User: The target is a protein containing a barstar (barnase inhibitor) domain, and the binder is a 68-residue minibinder. How does the starting design sit on it?

Target: MKNKIHYILKQNIDEILSSEDFVILFDGKKIRNKNELFSFLEETMDLPDSDNWSSLIDWLTDLSWLKADKYAFVFDNYNSFLADDFVSKELFLEILKEDVLPWWENDAKKYVVGGVAKSFQVYIIKND

Starting design: MLEDLSPEELAAEMKRLARAEGLPVDDEVFSPRRTKEKLERRAGPEVAEAFMRLKVARREAREEERRR

Modelled complex:
Amino acid sequence: MKNKIHYILKQNIDEILSSEDFVILFDGKKIRNKNELFSFLEETMDLPDSDNWSSLIDWLTDLSWLKADKYAFVFDNYNSFLADDFVSKELFLEILKEDVLPWWENDAKKYVVGGVAKSFQVYIIKND
Amino acid sequence: MLEDLSPEELAAEMKRLARAEGLPVDDEVFSPRRTKEKLERRAGPEVAEAFMRLKVARREAREEERRR
């Protein structure tokens, strides 16, 4: 299964997610800038530190303190997400697309002894 | 030995390897996966794999610290 960024309708989210997914719901109305994003991720994913992009990449390609094999980042109110910090919005999505999703699809099973691929999906909820 | 290095020492080794091949390591974002792709083009697959082994070793070292 390929890890990718999906654009979906809100009514379809429940049939896409399963009880096995570790789900992080990003409410874009509540996350306006980089500092709020890092605070949110630290709270919801129990990150050890969360003050720079390089550490975030390291933690999102580690995940060993979490026990799930399936991850879903779900973005609601995406137009409001990081609306005050467009550079960070572009960079975070680039990191997910280029660093995190491919790592779990391909690289973890290749390089980690006993490692397995993980499902890591990003769902951006479209407005009608 | 890689297993004797701390997570911080392993991160420094990753940056030293990338710098030795002429790649910038001081940018706000240091992406291991994208750096591996650049290393493969510049120095070949063996250097790129060595770099990824350091990333994996760092992950394993952090796991070991958390288990204590």

Expert: The structures and binding effects described here all come from computational prediction, not laboratory measurement. A binder loop, Glu28 to Ser31, lies against the target's Trp53, Ser54, Leu91 and Asp99. From the binder's second helix, Arg33 and Arg34 reach the acidic target residues Glu94, Asp99 and Asp107. The third helix runs from the target's aromatic Trp103 and Tyr111 to another acidic patch around its Asp58 and Asp62.

User: What does Phe30Thr do to the binder?

Expert: Phe30, in the loop, makes a backbone hydrogen bond with target Ser54. The candidate ranks far lower than the start and has no reliable pose. Threonine has the same backbone atoms, so the ring may be needed to hold the loop in shape.

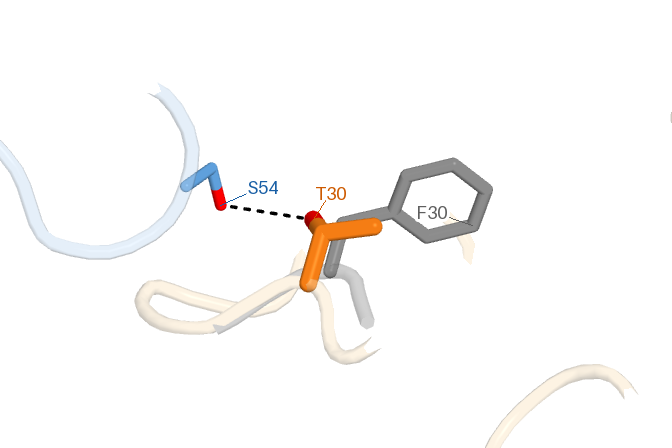
Phe30Thr beside target Ser54, with the old side chain in gray, the new one in orange and target residues in blue. Throughout, dashed lines are the polar contacts of just the one model drawn; only those that persist from model to model count as bonds in the text.

User: What about Ala11Arg?

Expert: Ala11, in the first helix, has no steady contact with the target. Predicted affinity is essentially unchanged, so alanine stays. The arginine forms a salt bridge with target Asp58, whose benefit may be offset by the cost of immobilizing a long, hydrated side chain.

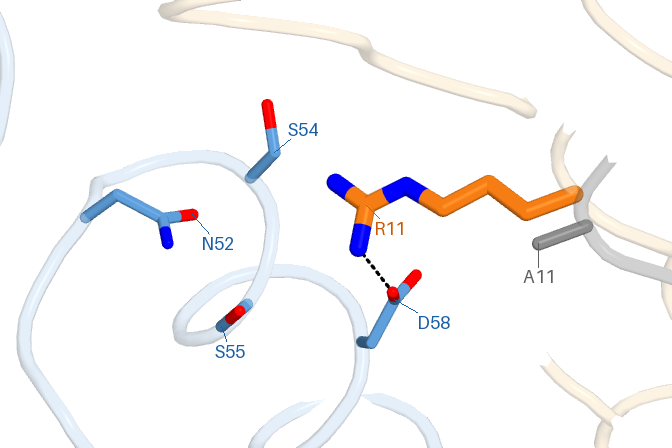
Ala11Arg with target Asn52, Ser54, Ser55 and Asp58.

User: And Val29Leu?

Expert: Val29, in the loop, rests against target Trp53 and Leu91. The candidate ranks about level with the start and is not kept. Leucine touches target Ile95 instead and makes a backbone hydrogen bond with target Ser54, while binder Glu28 loses its salt bridge to target Lys34. The gains and losses seem to cancel.

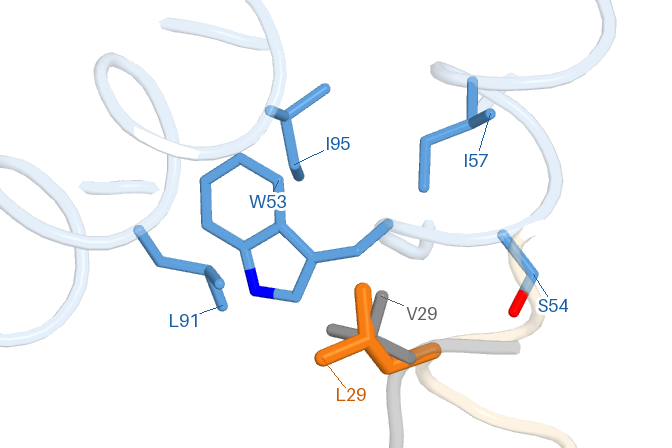
Val29Leu among target Trp53, Ser54, Ile57, Leu91 and Ile95.

User: How does Glu63Asp fare?

Expert: Glu63, in the third helix, hydrogen-bonds to target Ser64 and sits near the like charge of target Asp62. The predicted effect is neutral, and the starting design stands. Aspartate keeps both the bond and the charge mismatch, which may be why shortening the side chain matters little.

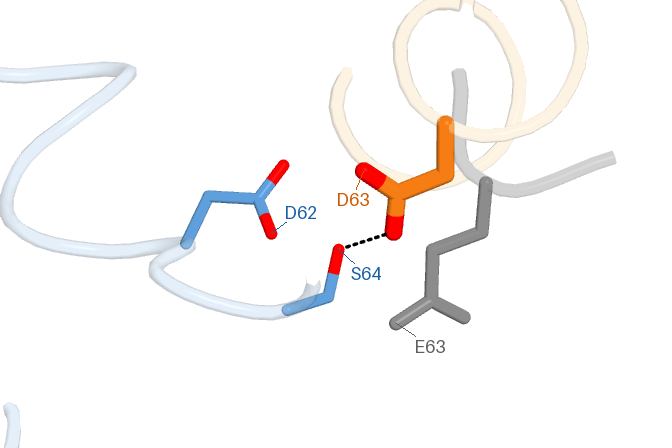
Glu63Asp near target Asp62 and Ser64.

User: What happens with Arg59Tyr/Arg62Tyr?

Expert: Both third-helix arginines form salt bridges with target Asp62, and Arg62 also lies against target Trp59. This candidate is predicted to bind more weakly, and its placement is uncertain. Losing positive charge opposite an acidic patch is a likely cause, though neither substitution can be blamed alone.

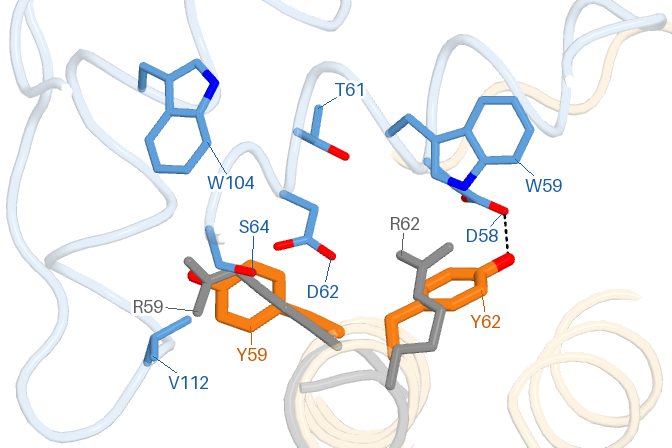
Arg59Tyr/Arg62Tyr with target residues including Asp58, Trp59 and Asp62.

User: And Arg41Ala/Arg58Phe?

Expert: Arg41, in the second helix, makes no lasting target contact, while Arg58, in the third, forms a salt bridge with target Asp58. Predicted affinity rises, making this the best design so far, and both substitutions carry forward. Ala41 stays out of the interface, and Phe58 lies against target Asp58. Binder Lys55 now pairs with that aspartate, and binder Arg59 bonds to the backbone of target Thr61. Neighbors may thus compensate for the lost charge, but the share of each substitution is unknown.

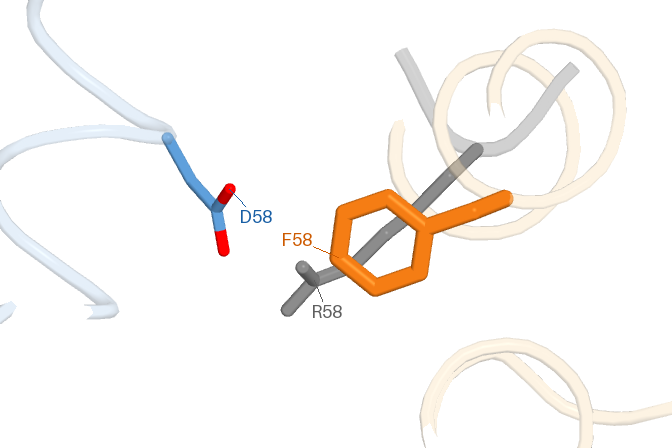
Arg58Phe beside target Asp58.

User: On that background, what does Arg59His/Glu63Ser do?

Expert: Binder Arg59 pairs with target Asp62, bonds to the backbone of target Thr61 and touches target Val112, whereas Glu63 now has no steady partner. The candidate is inferior by the score. His59 only rests against target Asp62, and Ser63 finds no partner. Histidine is shorter and mostly uncharged, which probably matters, although the serine may contribute.

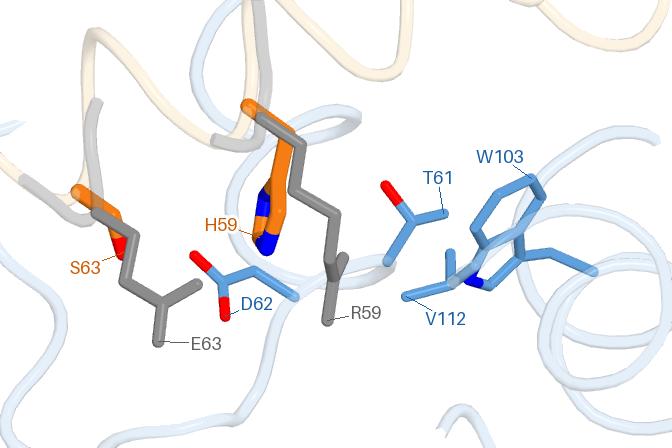
Arg59His/Glu63Ser with target Thr61, Asp62, Trp103 and Val112.

User: What about Glu28Asp?

Expert: Glu28 ties the loop to target Ser54 through backbone hydrogen bonds. The predicted effect is negative. Aspartate preserves those bonds, but the distant binder Arg59 loses its bond to target Thr61 and its packing against target Asp62. The local contacts do not explain the decline.

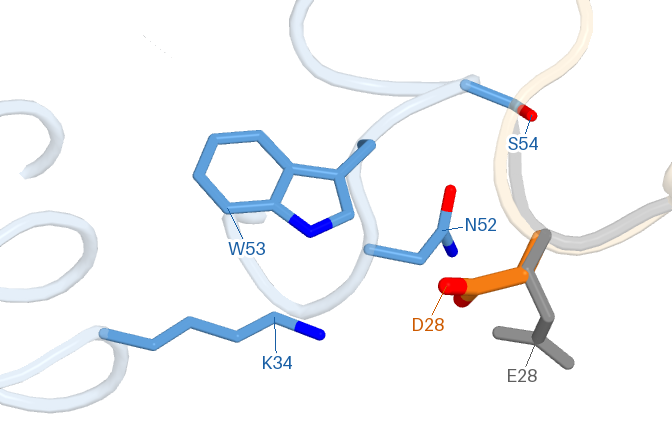
Glu28Asp with target Lys34, Asn52, Trp53 and Ser54.

User: How does Arg59Pro compare?

Expert: Arg59 engages the target's Thr61, Asp62 and Val112 from within the third helix. Predicted affinity falls sharply. Proline makes no steady target contact, and binder Arg66 loses its hydrogen bond to target Ser64. Besides removing the charge, proline lacks the backbone NH that a helix relies on, so it may distort this segment.

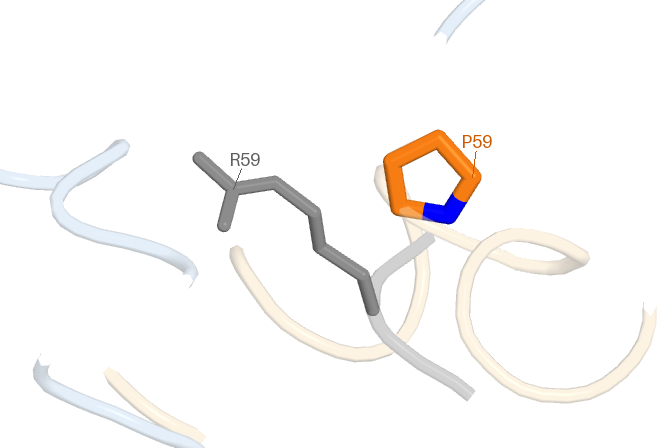
Arg59Pro, with the old binder laid onto the new pose and no target residue close enough to draw.

User: And Leu17Phe?

Expert: Leu17, in the first helix, has no consistent contact with the target. The candidate ranks higher and becomes the best design so far. Phe17 also stays off the interface, though binder Arg33 gains contact with target Trp103. The larger side chain might adjust the binder's internal packing, but the contacts offer no direct explanation.

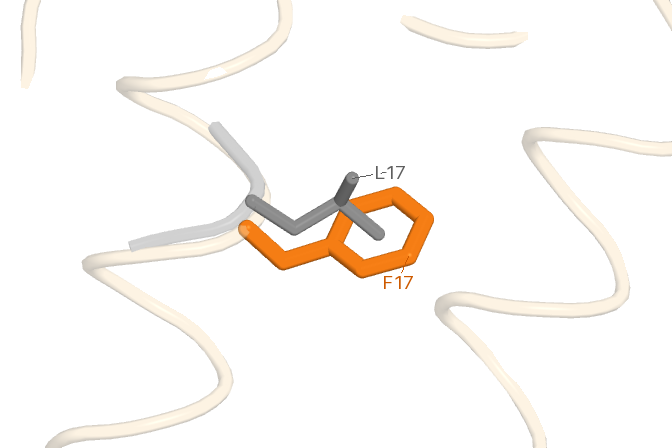
Leu17Phe, with no target residue near enough to show.

User: With Phe17 in place, what does Glu49Met/Met52Leu do?

Expert: In the third helix, Glu49 just grazes target Tyr111, while Met52 nestles against target Trp103 and Tyr111. The candidate is predicted to bind much more weakly, and no dependable pose emerges. Branched leucine may fit these rings less well than flexible methionine, but the substitutions are not tested separately.

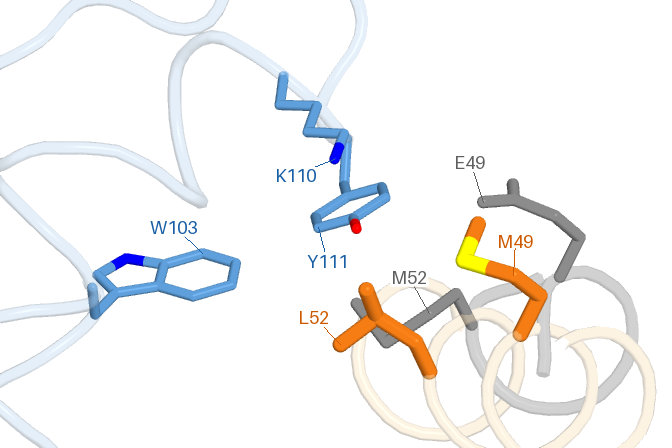
Glu49Met/Met52Leu with target Trp103, Lys110 and Tyr111.

User: What about Lys36Ile?

Expert: Lys36, in the second helix, leans on target Tyr111. The predicted effect is strongly negative. Isoleucine still touches that ring, but binder Lys55 loses its salt bridge to target Asp58, and binder Arg59 its bond to target Thr61. A side chain branched close to the backbone may shift how the helices sit, since the local contact alone does not account for the drop.

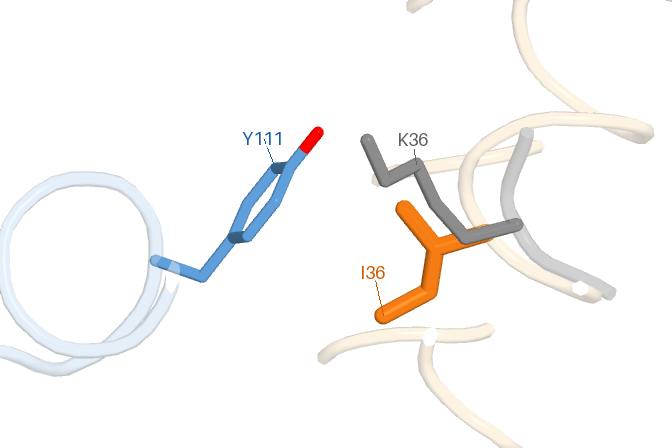
Lys36Ile beside target Tyr111.

User: How does Met52Asp fare?

Expert: Met52 lies against the rings of target Trp103 and Tyr111. This candidate ranks far lower and cannot be placed with confidence. A short, charged side chain probably gives up hydrophobic contact and is costly to strip of water beside an aromatic surface.

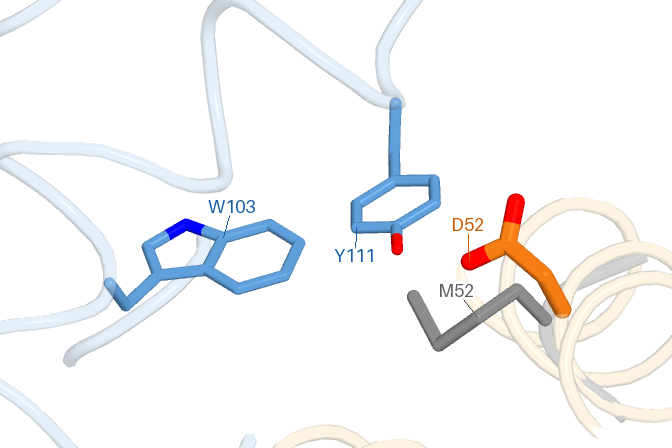
Met52Asp laid onto the earlier design's pose, with target Trp103 and Tyr111.

User: And Arg34Met/Arg62Val?

Expert: Arg34 forms salt bridges with target Glu94 and Asp99. Arg62 pairs with target Asp62, bonds to the backbone of target Asp58 and touches target Trp59. Predicted affinity falls steeply, leaving no trustworthy pose. Removing positive charge from both acidic patches is the likely cause, though either substitution could dominate.

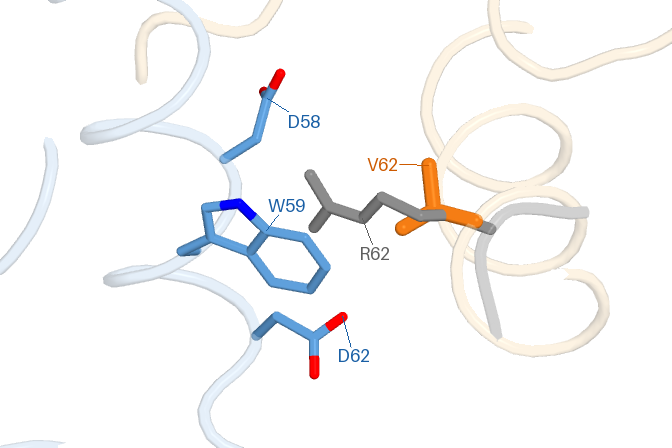
Arg62Val laid onto the earlier design's pose, with target Asp58, Trp59 and Asp62.

User: What happens with Arg33Met/Arg59Ala?

Expert: Arg33 pairs with target Asp107, bonds to the backbone of target Glu98 and lies along target Pro102 and Trp103. Arg59 bonds to the target backbone at Thr61 and Asp62. By the score the candidate is far inferior, and its position on the target is unresolved. Neither new side chain can donate those hydrogen bonds, which plausibly explains the combined loss.

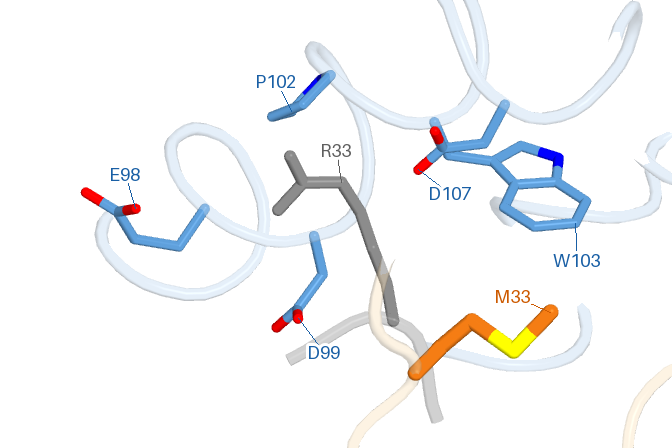
Arg33Met laid onto the earlier design's pose, with target Glu98, Asp99, Pro102, Trp103 and Asp107.

User: What about Lys55Phe?

Expert: Lys55, in the third helix, forms a salt bridge with target Asp58. The candidate is predicted to bind more tightly and is now the best design so far. Phe55 settles against target Trp103, while binder Arg59 takes over the pairing with target Asp58 and adds hydrogen bonds to that residue's backbone and to target Thr61. The benefit may come from gaining aromatic contact while the aspartate keeps a partner.

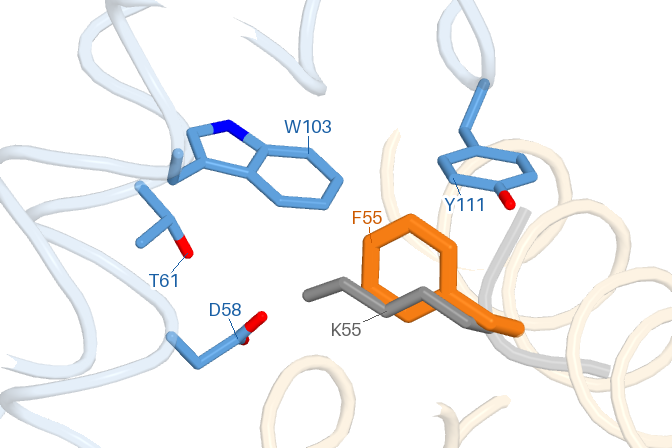
Lys55Phe with target Asp58, Thr61, Trp103 and Tyr111.

User: And Phe55Arg, at the same position?

Expert: Phe55 rests on target Trp103. The candidate ranks much lower, so phenylalanine stays. Arginine also touches that ring and bonds to target Thr61, but binder Arg59 loses its hold on target Asp58, and binder Arg33 leaves target Trp103. Since lysine also trails phenylalanine, a positive side chain here may keep binder Arg59 from its preferred arrangement.

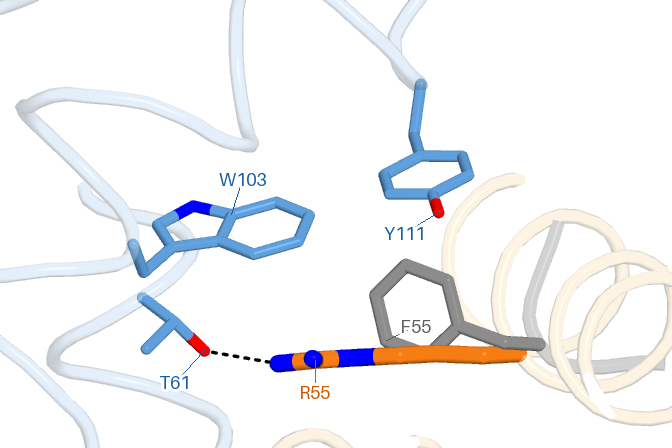
Phe55Arg with target Thr61, Trp103 and Tyr111.

User: What does Asp27Pro/Arg59Glu do?

Expert: Asp27, in the loop, makes a backbone hydrogen bond with target Ser54, and Arg59 engages target Asp58, Thr61 and Asp62. The predicted effect is heavily negative, with no credible pose. Glutamate probably repels the acidic patch and proline may strain the loop, but their effects cannot be separated.

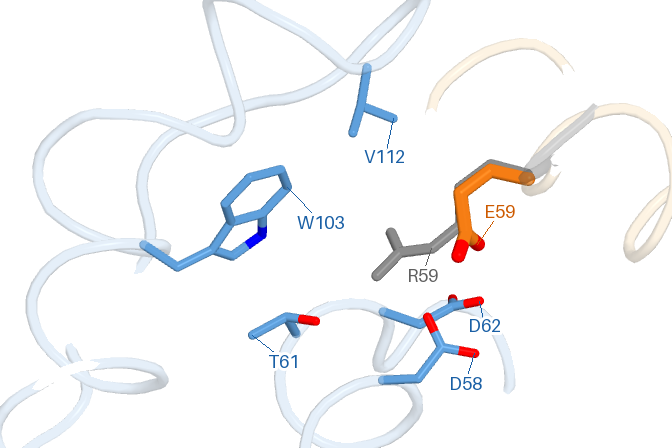
Arg59Glu laid onto the earlier design's pose, with target Asp58, Thr61, Asp62, Trp103 and Val112.

User: Which design is best overall?

Expert: The one carrying Leu17Phe/Arg41Ala/Lys55Phe/Arg58Phe. It ranks far higher than the start, and its interface is predicted with confidence.

Final design: MLEDLSPEELAAEMKRFARAEGLPVDDEVFSPRRTKEKLEARAGPEVAEAFMRLFVAFREAREEERRR

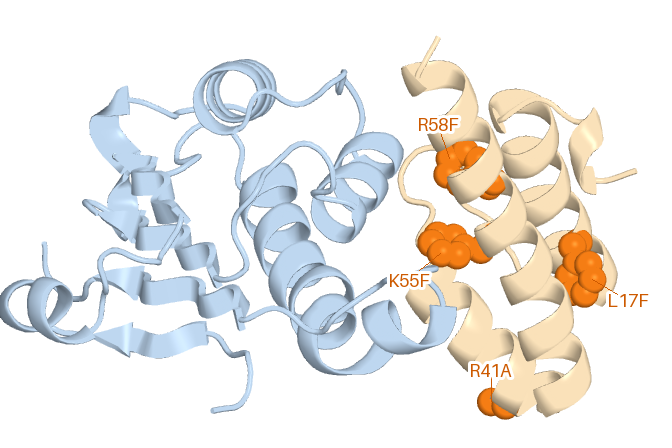
The whole final complex, with the target in pale blue, the binder in pale orange and side chains that differ from the start as orange spheres.

User: What does this target want from a binder?

Expert: The predictions favor arginines facing its acidic patches: binder Arg33 and Arg34 toward target Glu94, Asp99 and Asp107, and binder Arg59 and Arg62 toward target Asp58 and Asp62. Every candidate replacing one of these ranks lower, although only Arg59 is changed on its own, and then to proline.

Between the patches, they favor hydrophobic side chains, with binder Met52 against target Tyr111 and binder Phe55 against target Trp103. The binder loop holds target Ser54 through backbone bonds and fares better with Glu28 and Phe30 retained, while its position 29 accepts valine or leucine. Binder Phe17 is favored away from the interface, and Ala41 and Phe58 are supported only as a pair.

In the binder, the predictions argue against proline at 59, aspartate at 52, positive charge at 55, isoleucine at 36 and probably an acid at 59. An added salt bridge is not automatically a predicted gain, so the favored design keeps arginines where they make several kinds of contact and gives the target's aromatic surface nonpolar partners.